Designing a minibinder against a Flavobacteriales copper-binding protein

The target, a copper-binding protein from Flavobacteriales or possibly one domain of it: MTTKFILPAICFLLLCSCTMKPEAINYGKAHCHFCEMTIVDQNHASFYRTKKGKQFNFDSIECMINELKSQDEKSLSVIQVAHFGTSNQFMDAKTSSYLVSSAIKSPMGENLSAFGTLAEAQKMQSENGGEIFTWQEIIEKIKN

The starting binder, 64 residues long: DEEEKEIEILYKEYRKILRLIRKLEEKGDEEDEKILEILKEIAKIMRERLEDYRRRKAEEEKQQ

Co-folded model of the target and the binder:
Amino acid sequence: MTTKFILPAICFLLLCSCTMKPEAINYGKAHCHFCEMTIVDQNHASFYRTKKGKQFNFDSIECMINELKSQDEKSLSVIQVAHFGTSNQFMDAKTSSYLVSSAIKSPMGENLSAFGTLAEAQKMQSENGGEIFTWQEIIEKIKN
Amino acid sequence: DEEEKEIEILYKEYRKILRLIRKLEEKGDEEDEKILEILKEIAKIMRERLEDYRRRKAEEEKQQ
């Protein structure tokens, strides 16, 4: 056993970077796991993945929140929401900022959209009206 | 638009029905089995109407 063979093996292992990426939502064909409606709106979609690697898709953030009520959160690895206005950009639900505005319609009628920062949500609020929520606040709003 | 307002109401009522179905399923009382069956049929009718509305609006936009 020589140090020459150990160094190449370590470098080879470091080059095998596997990143687990979310499965793409098949818009127009995939169905919401909560309401069973066809997922078509890229600006309001959401999903979670279990620690076992299964992904469940939703046509709106409020549909996902309703499903989360009956799920063991310890069994989930990621919970993600679409960035409003950017195709195929998903963000961590727990750190996103949320706007409820009658000027921005959503598929299930709560008119709930997500943004990457509070500043983005405030800009949209100033342009469209509405109320801003954190993740914890929007969960409580939808629960009731 | 009158139809748009009616559809917004239908979405809200559909969500309420789905939440009620979930609550009754989690409770698991045998007495609720007939009510659950009826609620699920109502939910199916509401869902079909909402999907028809989405399909119709998508077709109208293509022709404008």

The target's site is mostly loops, including F34 through T38, D59, K105, P107 through E110 and I142, with N66, E67 and S70 in helical structure. The binder faces it with two helices. All structures here are computed, and every outcome comes from comparing predicted interfaces, with nothing measured. Mutations are always in the binder, and each candidate is judged against the parent sequence, the best design so far.

Q: What happens to affinity for the target when E8->D/L50->F/R54->L is introduced?

A: Predicted affinity falls, and the candidate has no reliable pose. In the parent, E8 pairs with the target's K105, L50 rests on M37, and R54 forms a salt bridge with D59 and hydrogen bonds to the T38 and P107 backbones. Leucine cannot make those polar links, though any of the mutations may contribute.

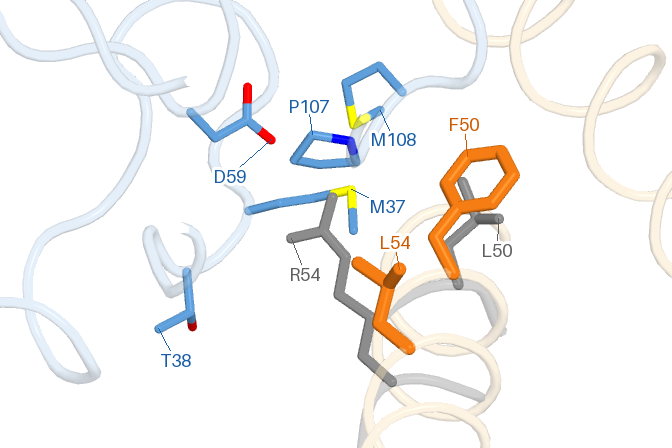
R54->L and L50->F near target M37, T38, D59 and P107, with old side chains gray, new ones orange and target residues blue. The close-ups each come from a single predicted structure, whose polar contacts are dashed; some don't hold up in repeat predictions, and the text doesn't count them.

Q: Weaker or stronger: the binder with E51->I?

A: Much weaker, by prediction, with no trustworthy placement on the target. E51, on the second helix, lies against the target's M37 and hydrogen-bonds to both the side chain and backbone of T38. Isoleucine has no polar group to offer, so this lone mutation suggests that those bonds anchor the binder.

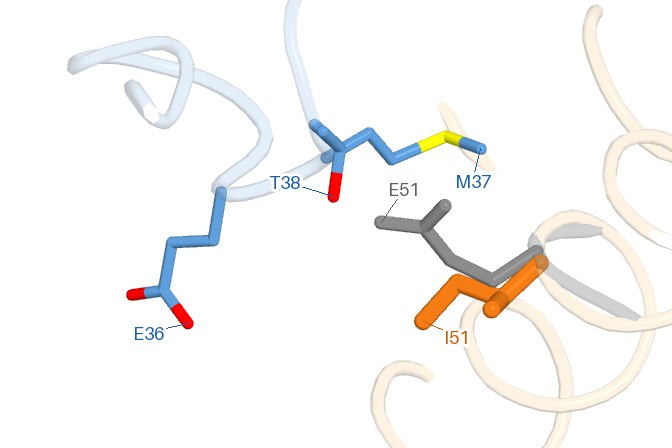
E51->I laid onto the parent's pose, beside target E36, M37 and T38.

Q: Tell me what Y11->F/Y14->T/R19->E/E51->Q does to affinity.

A: It lowers predicted affinity sharply and leaves the pose uncertain. The parent's Y11 and Y14 both pack against target M37 and M108, and hydrogen-bond to the backbones of P107 and C35 respectively. Threonine is much smaller than the ring it replaces, but the changes at E51 and at R19, which touches target N66, blur the cause.

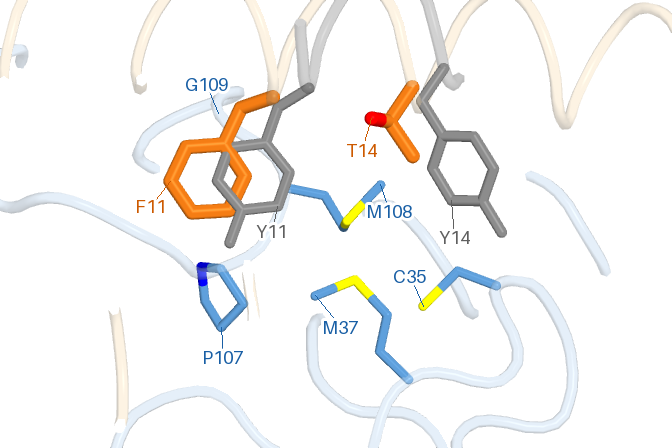
Y11->F and Y14->T among target C35, M37, P107 and M108.

Q: Would you keep the R22->A variant or drop it?

A: Either way; predicted binding hardly shifts, so the parent stays. R22 packs on the target's F34 and pairs with E67, whereas alanine only grazes F34. The binder's Y14 also loses its packing on C35. The salt bridge appears dispensable, perhaps because water competes well for such charged groups.

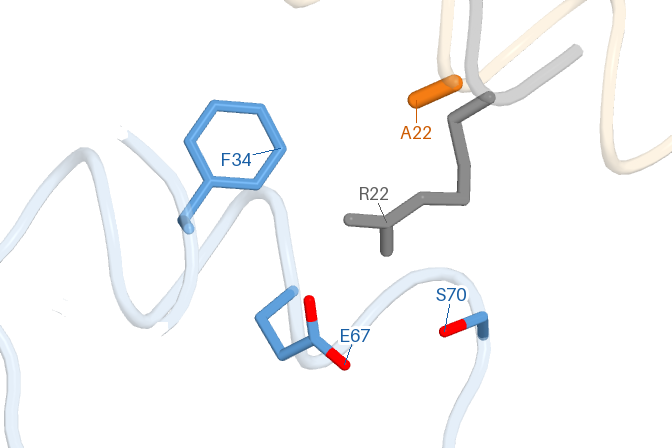
R22->A beside target F34, E67 and S70.

Q: Does E41->A improve binding to the target?

A: No, it is predicted to be roughly neutral and is not adopted. Position 41, on the second helix, makes no lasting target contact as either glutamate or alanine.

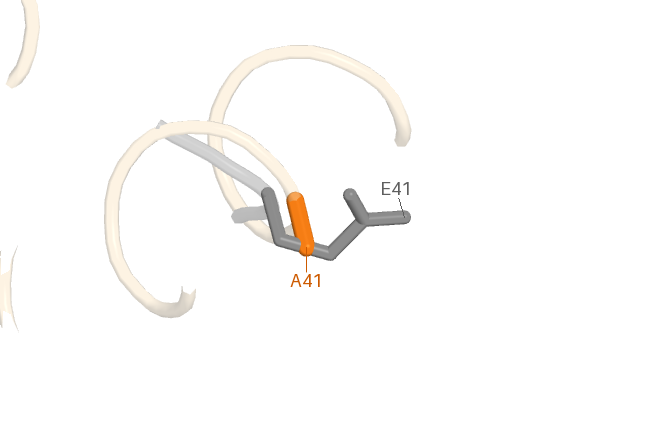
E41->A, with no target residue close enough to draw.

Q: How does affinity respond to E8->R/R19->A/R47->G?

A: Computed affinity falls, and no dependable pose emerges. Arginine replaces the acid that paired with target K105, alanine shortens the side chain touching N66, and glycine removes the one that covered M37 and paired with E36. Glycine also tends to destabilize helices. Their separate costs are unknown.

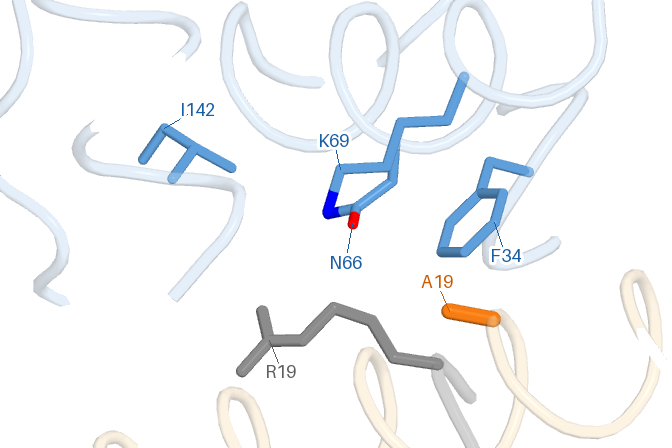
R19->A near target F34, N66, K69 and I142.

Q: Weaker or stronger: the binder with R47->L/L50->D/E51->R?

A: Far weaker in the prediction, which cannot settle on a pose. All three parent residues pack on the target's M37 from the second helix. The mutations remove the charge facing E36, put an acid against the greasy methionine and replace T38's hydrogen-bond partner, each a plausible penalty.

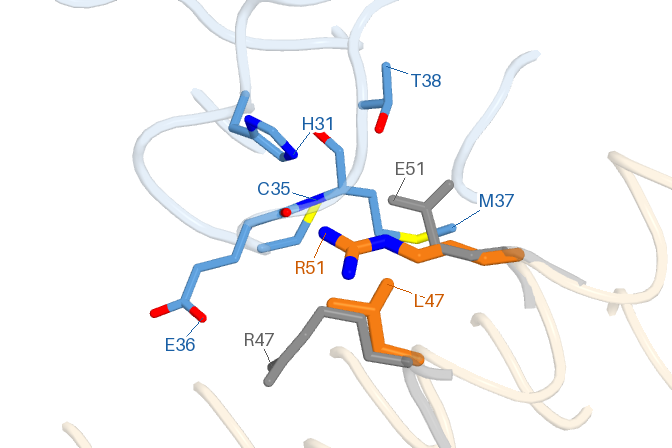
E51->R and R47->L laid onto the parent's pose, near target E36, M37 and T38.

Q: Tell me how E4->K/Y11->N/Y14->N/R19->G affects affinity.

A: It lowers modelled affinity greatly, with no credible pose. The parent's E4 only brushes target K105, but its two tyrosines cover M37 and M108. Small, polar asparagines probably suit that nonpolar surface poorly, and glycine at 19 may loosen the first helix.

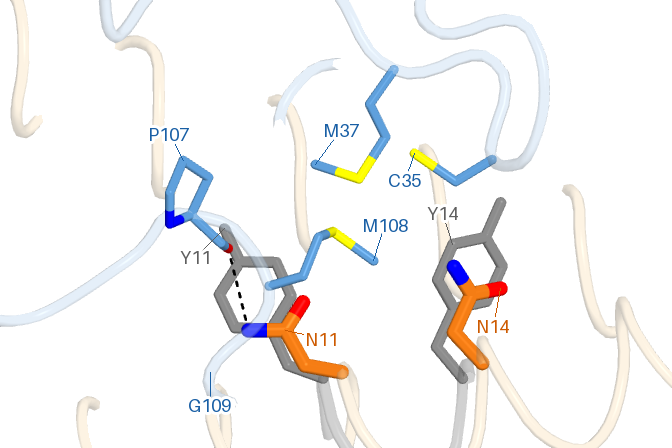
Y11->N and Y14->N facing target C35, M37, P107 and M108.

Q: Would you keep or drop E37->A?

A: Either way; expected binding is about the same, and the parent is retained. The binder's position 37, on the second helix, stays clear of the target before and after. Its R19 gains a contact with target N144, to no evident benefit.

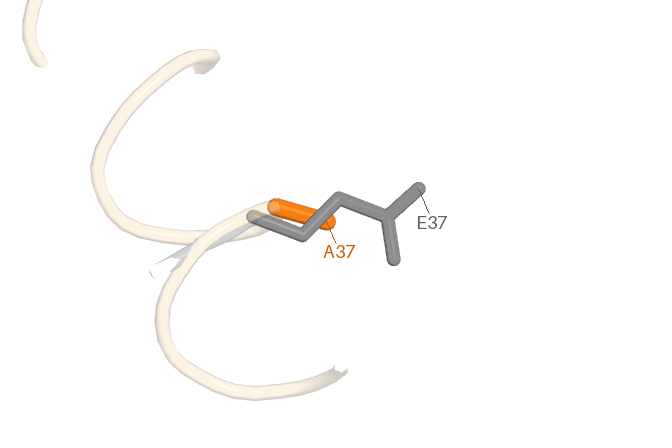
E37->A, with no target residue within drawing range.

Q: Does E26->D improve binding?

A: No, the prediction is essentially level, so the parent stands. E26, on the first helix, just reaches the target's S70. The shorter aspartate keeps the charge and gives up that touch, which apparently matters little.

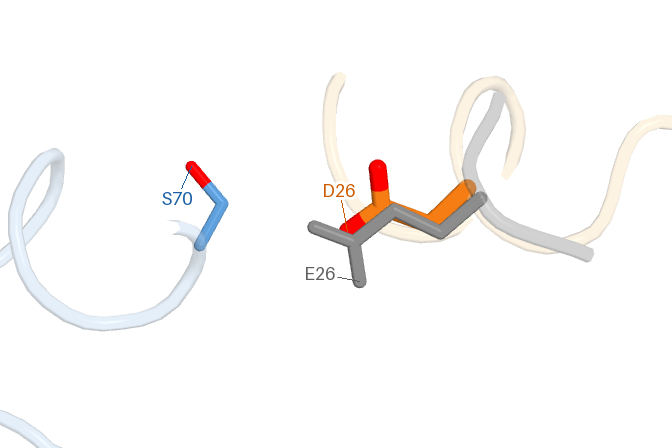
E26->D near target S70.

Q: What happens to affinity with Y11->F/R15->N/R19->N/E51->R?

A: Predicted affinity falls, and the binder's placement becomes doubtful. The parent's R15 packs on target M108, hydrogen-bonds to its backbone and pairs with E110. Asparagine lacks both the reach and the charge for that role, though replacing E51 or losing the hydroxyl of Y11 could also be responsible.

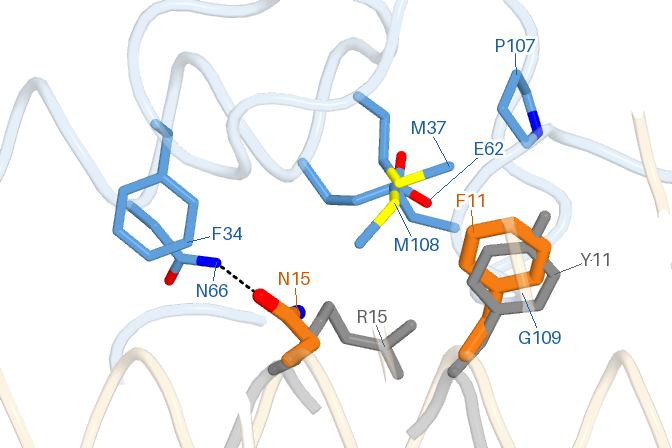
R15->N and Y11->F near target M37, P107, M108 and G109.

Q: Is the binder with Y14->N/L18->F/R22->E weaker or stronger?

A: Much weaker, as computed, and without a convincing pose. Position 14 loses the ring lying on target C35, M37 and M108. Phenylalanine may crowd the spot where L18 meets F34 and C35, and glutamate at 22 could repel E67. The tolerated R22->A suggests that simply losing that salt bridge is not the explanation.

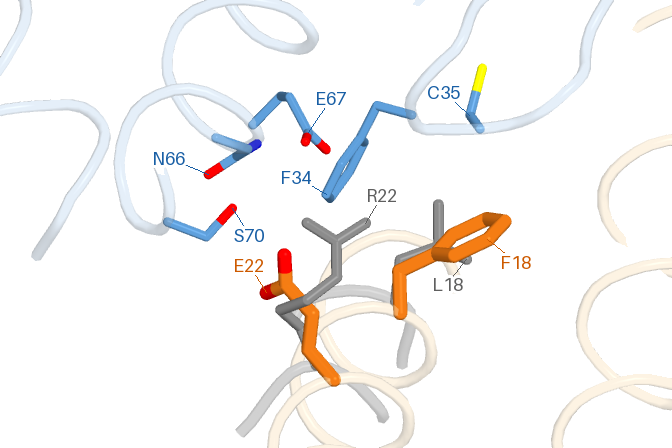
R22->E and L18->F beside target F34, C35 and E67.

Q: Tell me what Y14->F does to affinity.

A: It raises predicted affinity, and this candidate becomes the parent sequence. Phenylalanine keeps the packing on target C35, M37 and M108 but gives up the hydrogen bond to the C35 backbone, which the binder's R47 now bonds to instead. The ring seems to be what counts, and removing its hydroxyl may make room for the arginine.

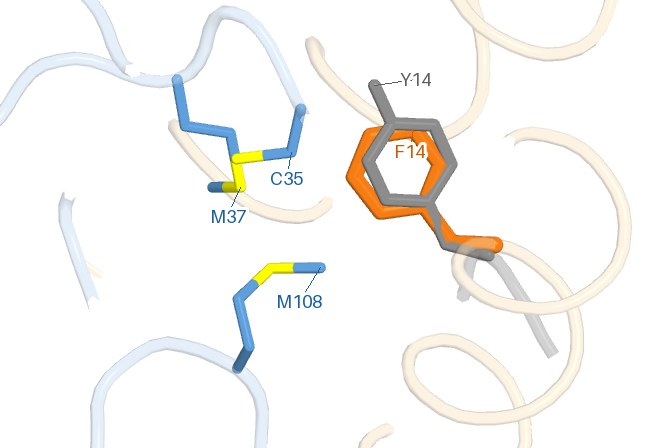
Y14->F against target C35, M37 and M108.

Q: Would you keep the I9->K/Y11->L/E13->V variant or drop it?

A: Keep it; predicted binding improves, and all three mutations carry forward. Y11 in this parent touches target P107, M108 and G109 and bonds to the P107 backbone, while leucine touches only M108. Positions 9 and 13 stay off the target. The contacts do not explain the gain, but the tyrosine is evidently not required.

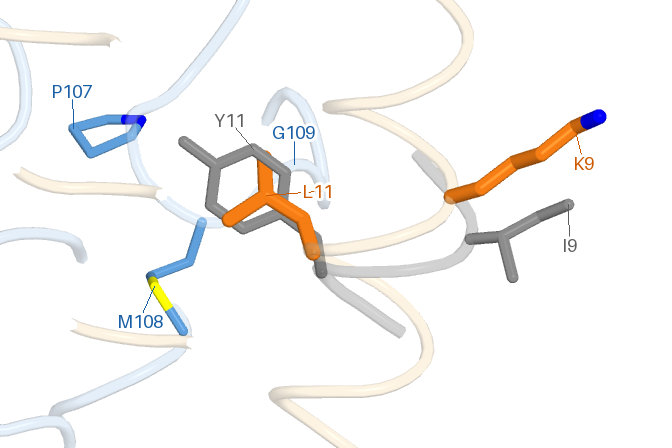
Y11->L and I9->K, with target P107, M108 and G109.

Q: Does L11->Y/F14->L/R15->W/R54->M improve binding?

A: No, it makes predicted binding worse. Tryptophan spreads over target F34, N66, M108, I142 and their neighbors, and Y11 reaches M37. However, the salt bridge to E110 becomes a hydrogen bond, M54 loses D59 and P107, L14 leaves C35, and the binder's R47 loses its C35 bond. The broader packing apparently cannot make up for these losses.

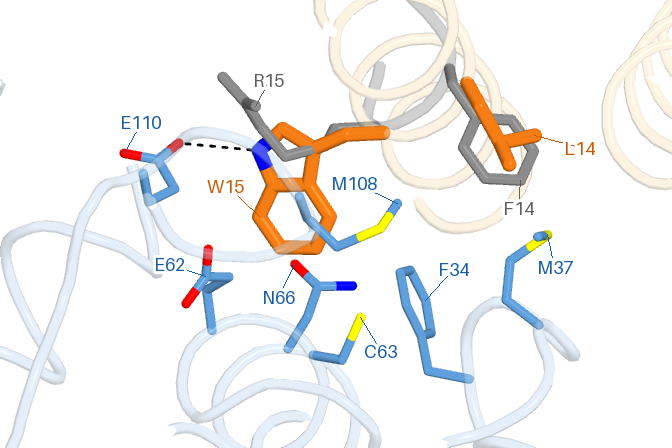
R15->W and F14->L among target F34, M37, N66, M108 and E110.

Q: What happens to affinity when R19->N/R22->Y/R47->W/E51->Y is introduced?

A: Modelled affinity falls steeply, and no pose can be trusted. Bulky rings replace R47 and E51, which in the parent hold target C35, E36 and T38 through hydrogen bonds and a salt bridge. That fits the result for E51->I, although the changes facing N66 and E67 may add to the loss.

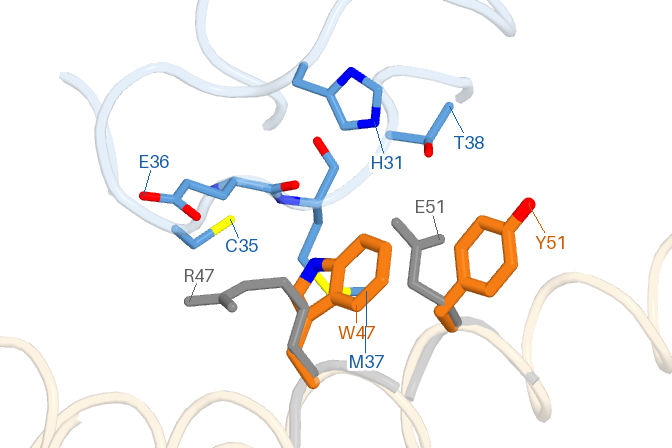
R47->W and E51->Y laid onto the parent's pose, near target C35, E36, M37 and T38.

Q: Weaker or stronger: the binder with E2->P/L20->R/D29->E/E60->R?

A: Stronger, by prediction, making this the new parent sequence. None of these positions, three in the helices and 29 in the loop between them, steadily touches the target before or after. The benefit may be indirect, through the binder's fold or its more positive charge, and no single mutation can be credited.

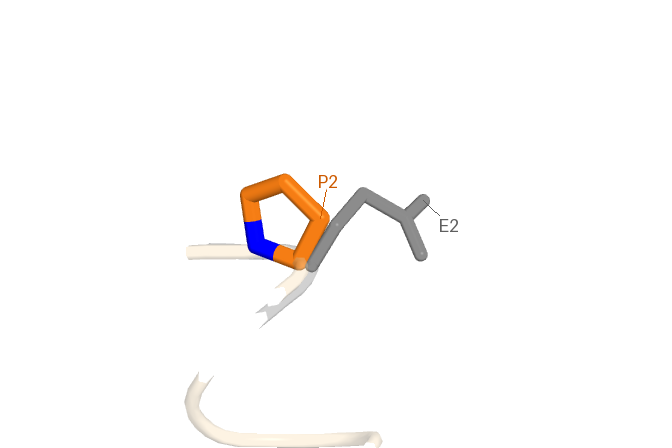
E2->P, with no target residue near enough to show.

Q: Tell me what L11->F/F14->Y/E26->K does to affinity.

A: It lowers computed affinity substantially. F11 adds packing on target M37 and P107, and K26 loses the faint touch on S70. Y14 regains its bond to the C35 backbone as the binder's R47 loses its own, and R19 loses a salt bridge that the parent now makes with E110. The exchange at C35 mirrors Y14->F, suggesting that the hydroxyl is part of the cost.

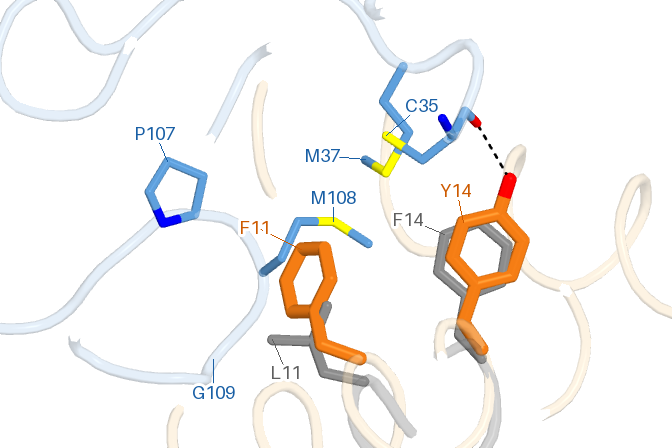
F14->Y and L11->F beside target C35, M37, P107 and M108.

Q: Would you keep or drop E8->R/L50->S/R54->N?

A: Drop it; predicted binding suffers. Position 8 trades its salt bridge with target K105 for a hydrogen bond to the S106 backbone. Serine still touches M37, but N54 hardly does, and it loses D59 and P107. The binder's R19 also loses its polar links to N66 and E110. The broken charge pairs are a likely cause.

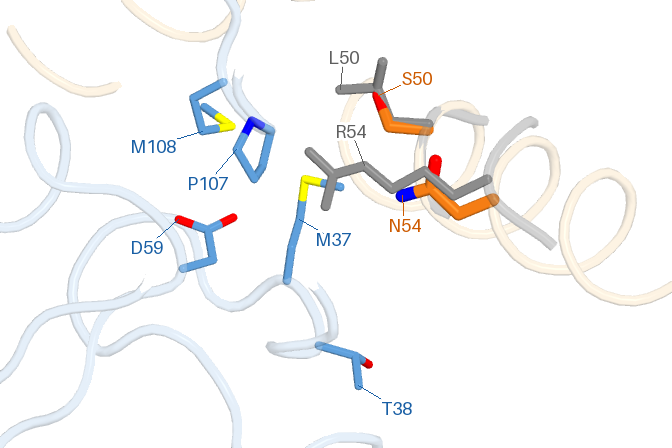
R54->N and L50->S near target M37, T38, D59 and P107.

The best design overall combines E2->P/I9->K/Y11->L/E13->V/Y14->F/L20->R/D29->E/E60->R. It is predicted to bind far better than the start, and its interface is modelled with confidence.

Its sequence: DPEEKEIEKLLKVFRKILRRIRKLEEKGEEEDEKILEILKEIAKIMRERLEDYRRRKAEREKQQ

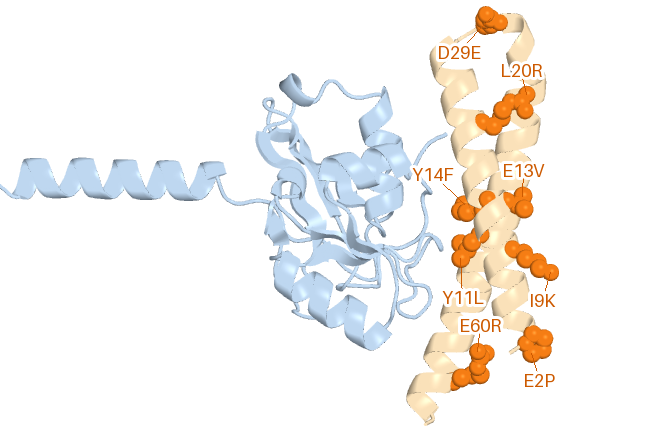
The final complex, target pale blue and binder pale orange, with side chains that differ from the start as orange spheres.

For this target, the predictions favor nonpolar cover over F34, C35, M37 and M108, supplied by the binder's L11, F14, L18 and L50. At position 14 they prefer phenylalanine to tyrosine, while leucine suffices at 11. Around that patch they favor long polar side chains, with the clearest evidence for E51, which hydrogen-bonds to target T38.

The best design also pairs binder R47 with target E36 and the C35 backbone, R54 with D59 and the P107 backbone, R15 and R19 with E110, and E8 with K105. These positions were only changed in groups, so their individual worth is less certain. Binder positions 22, 26, 37 and 41 tolerate the smaller side chains tried singly.

The predictions argue against replacing E51, putting small polar residues at 14, or giving up charge pairs for extra bulk. More contact alone does not make a better predicted binder here.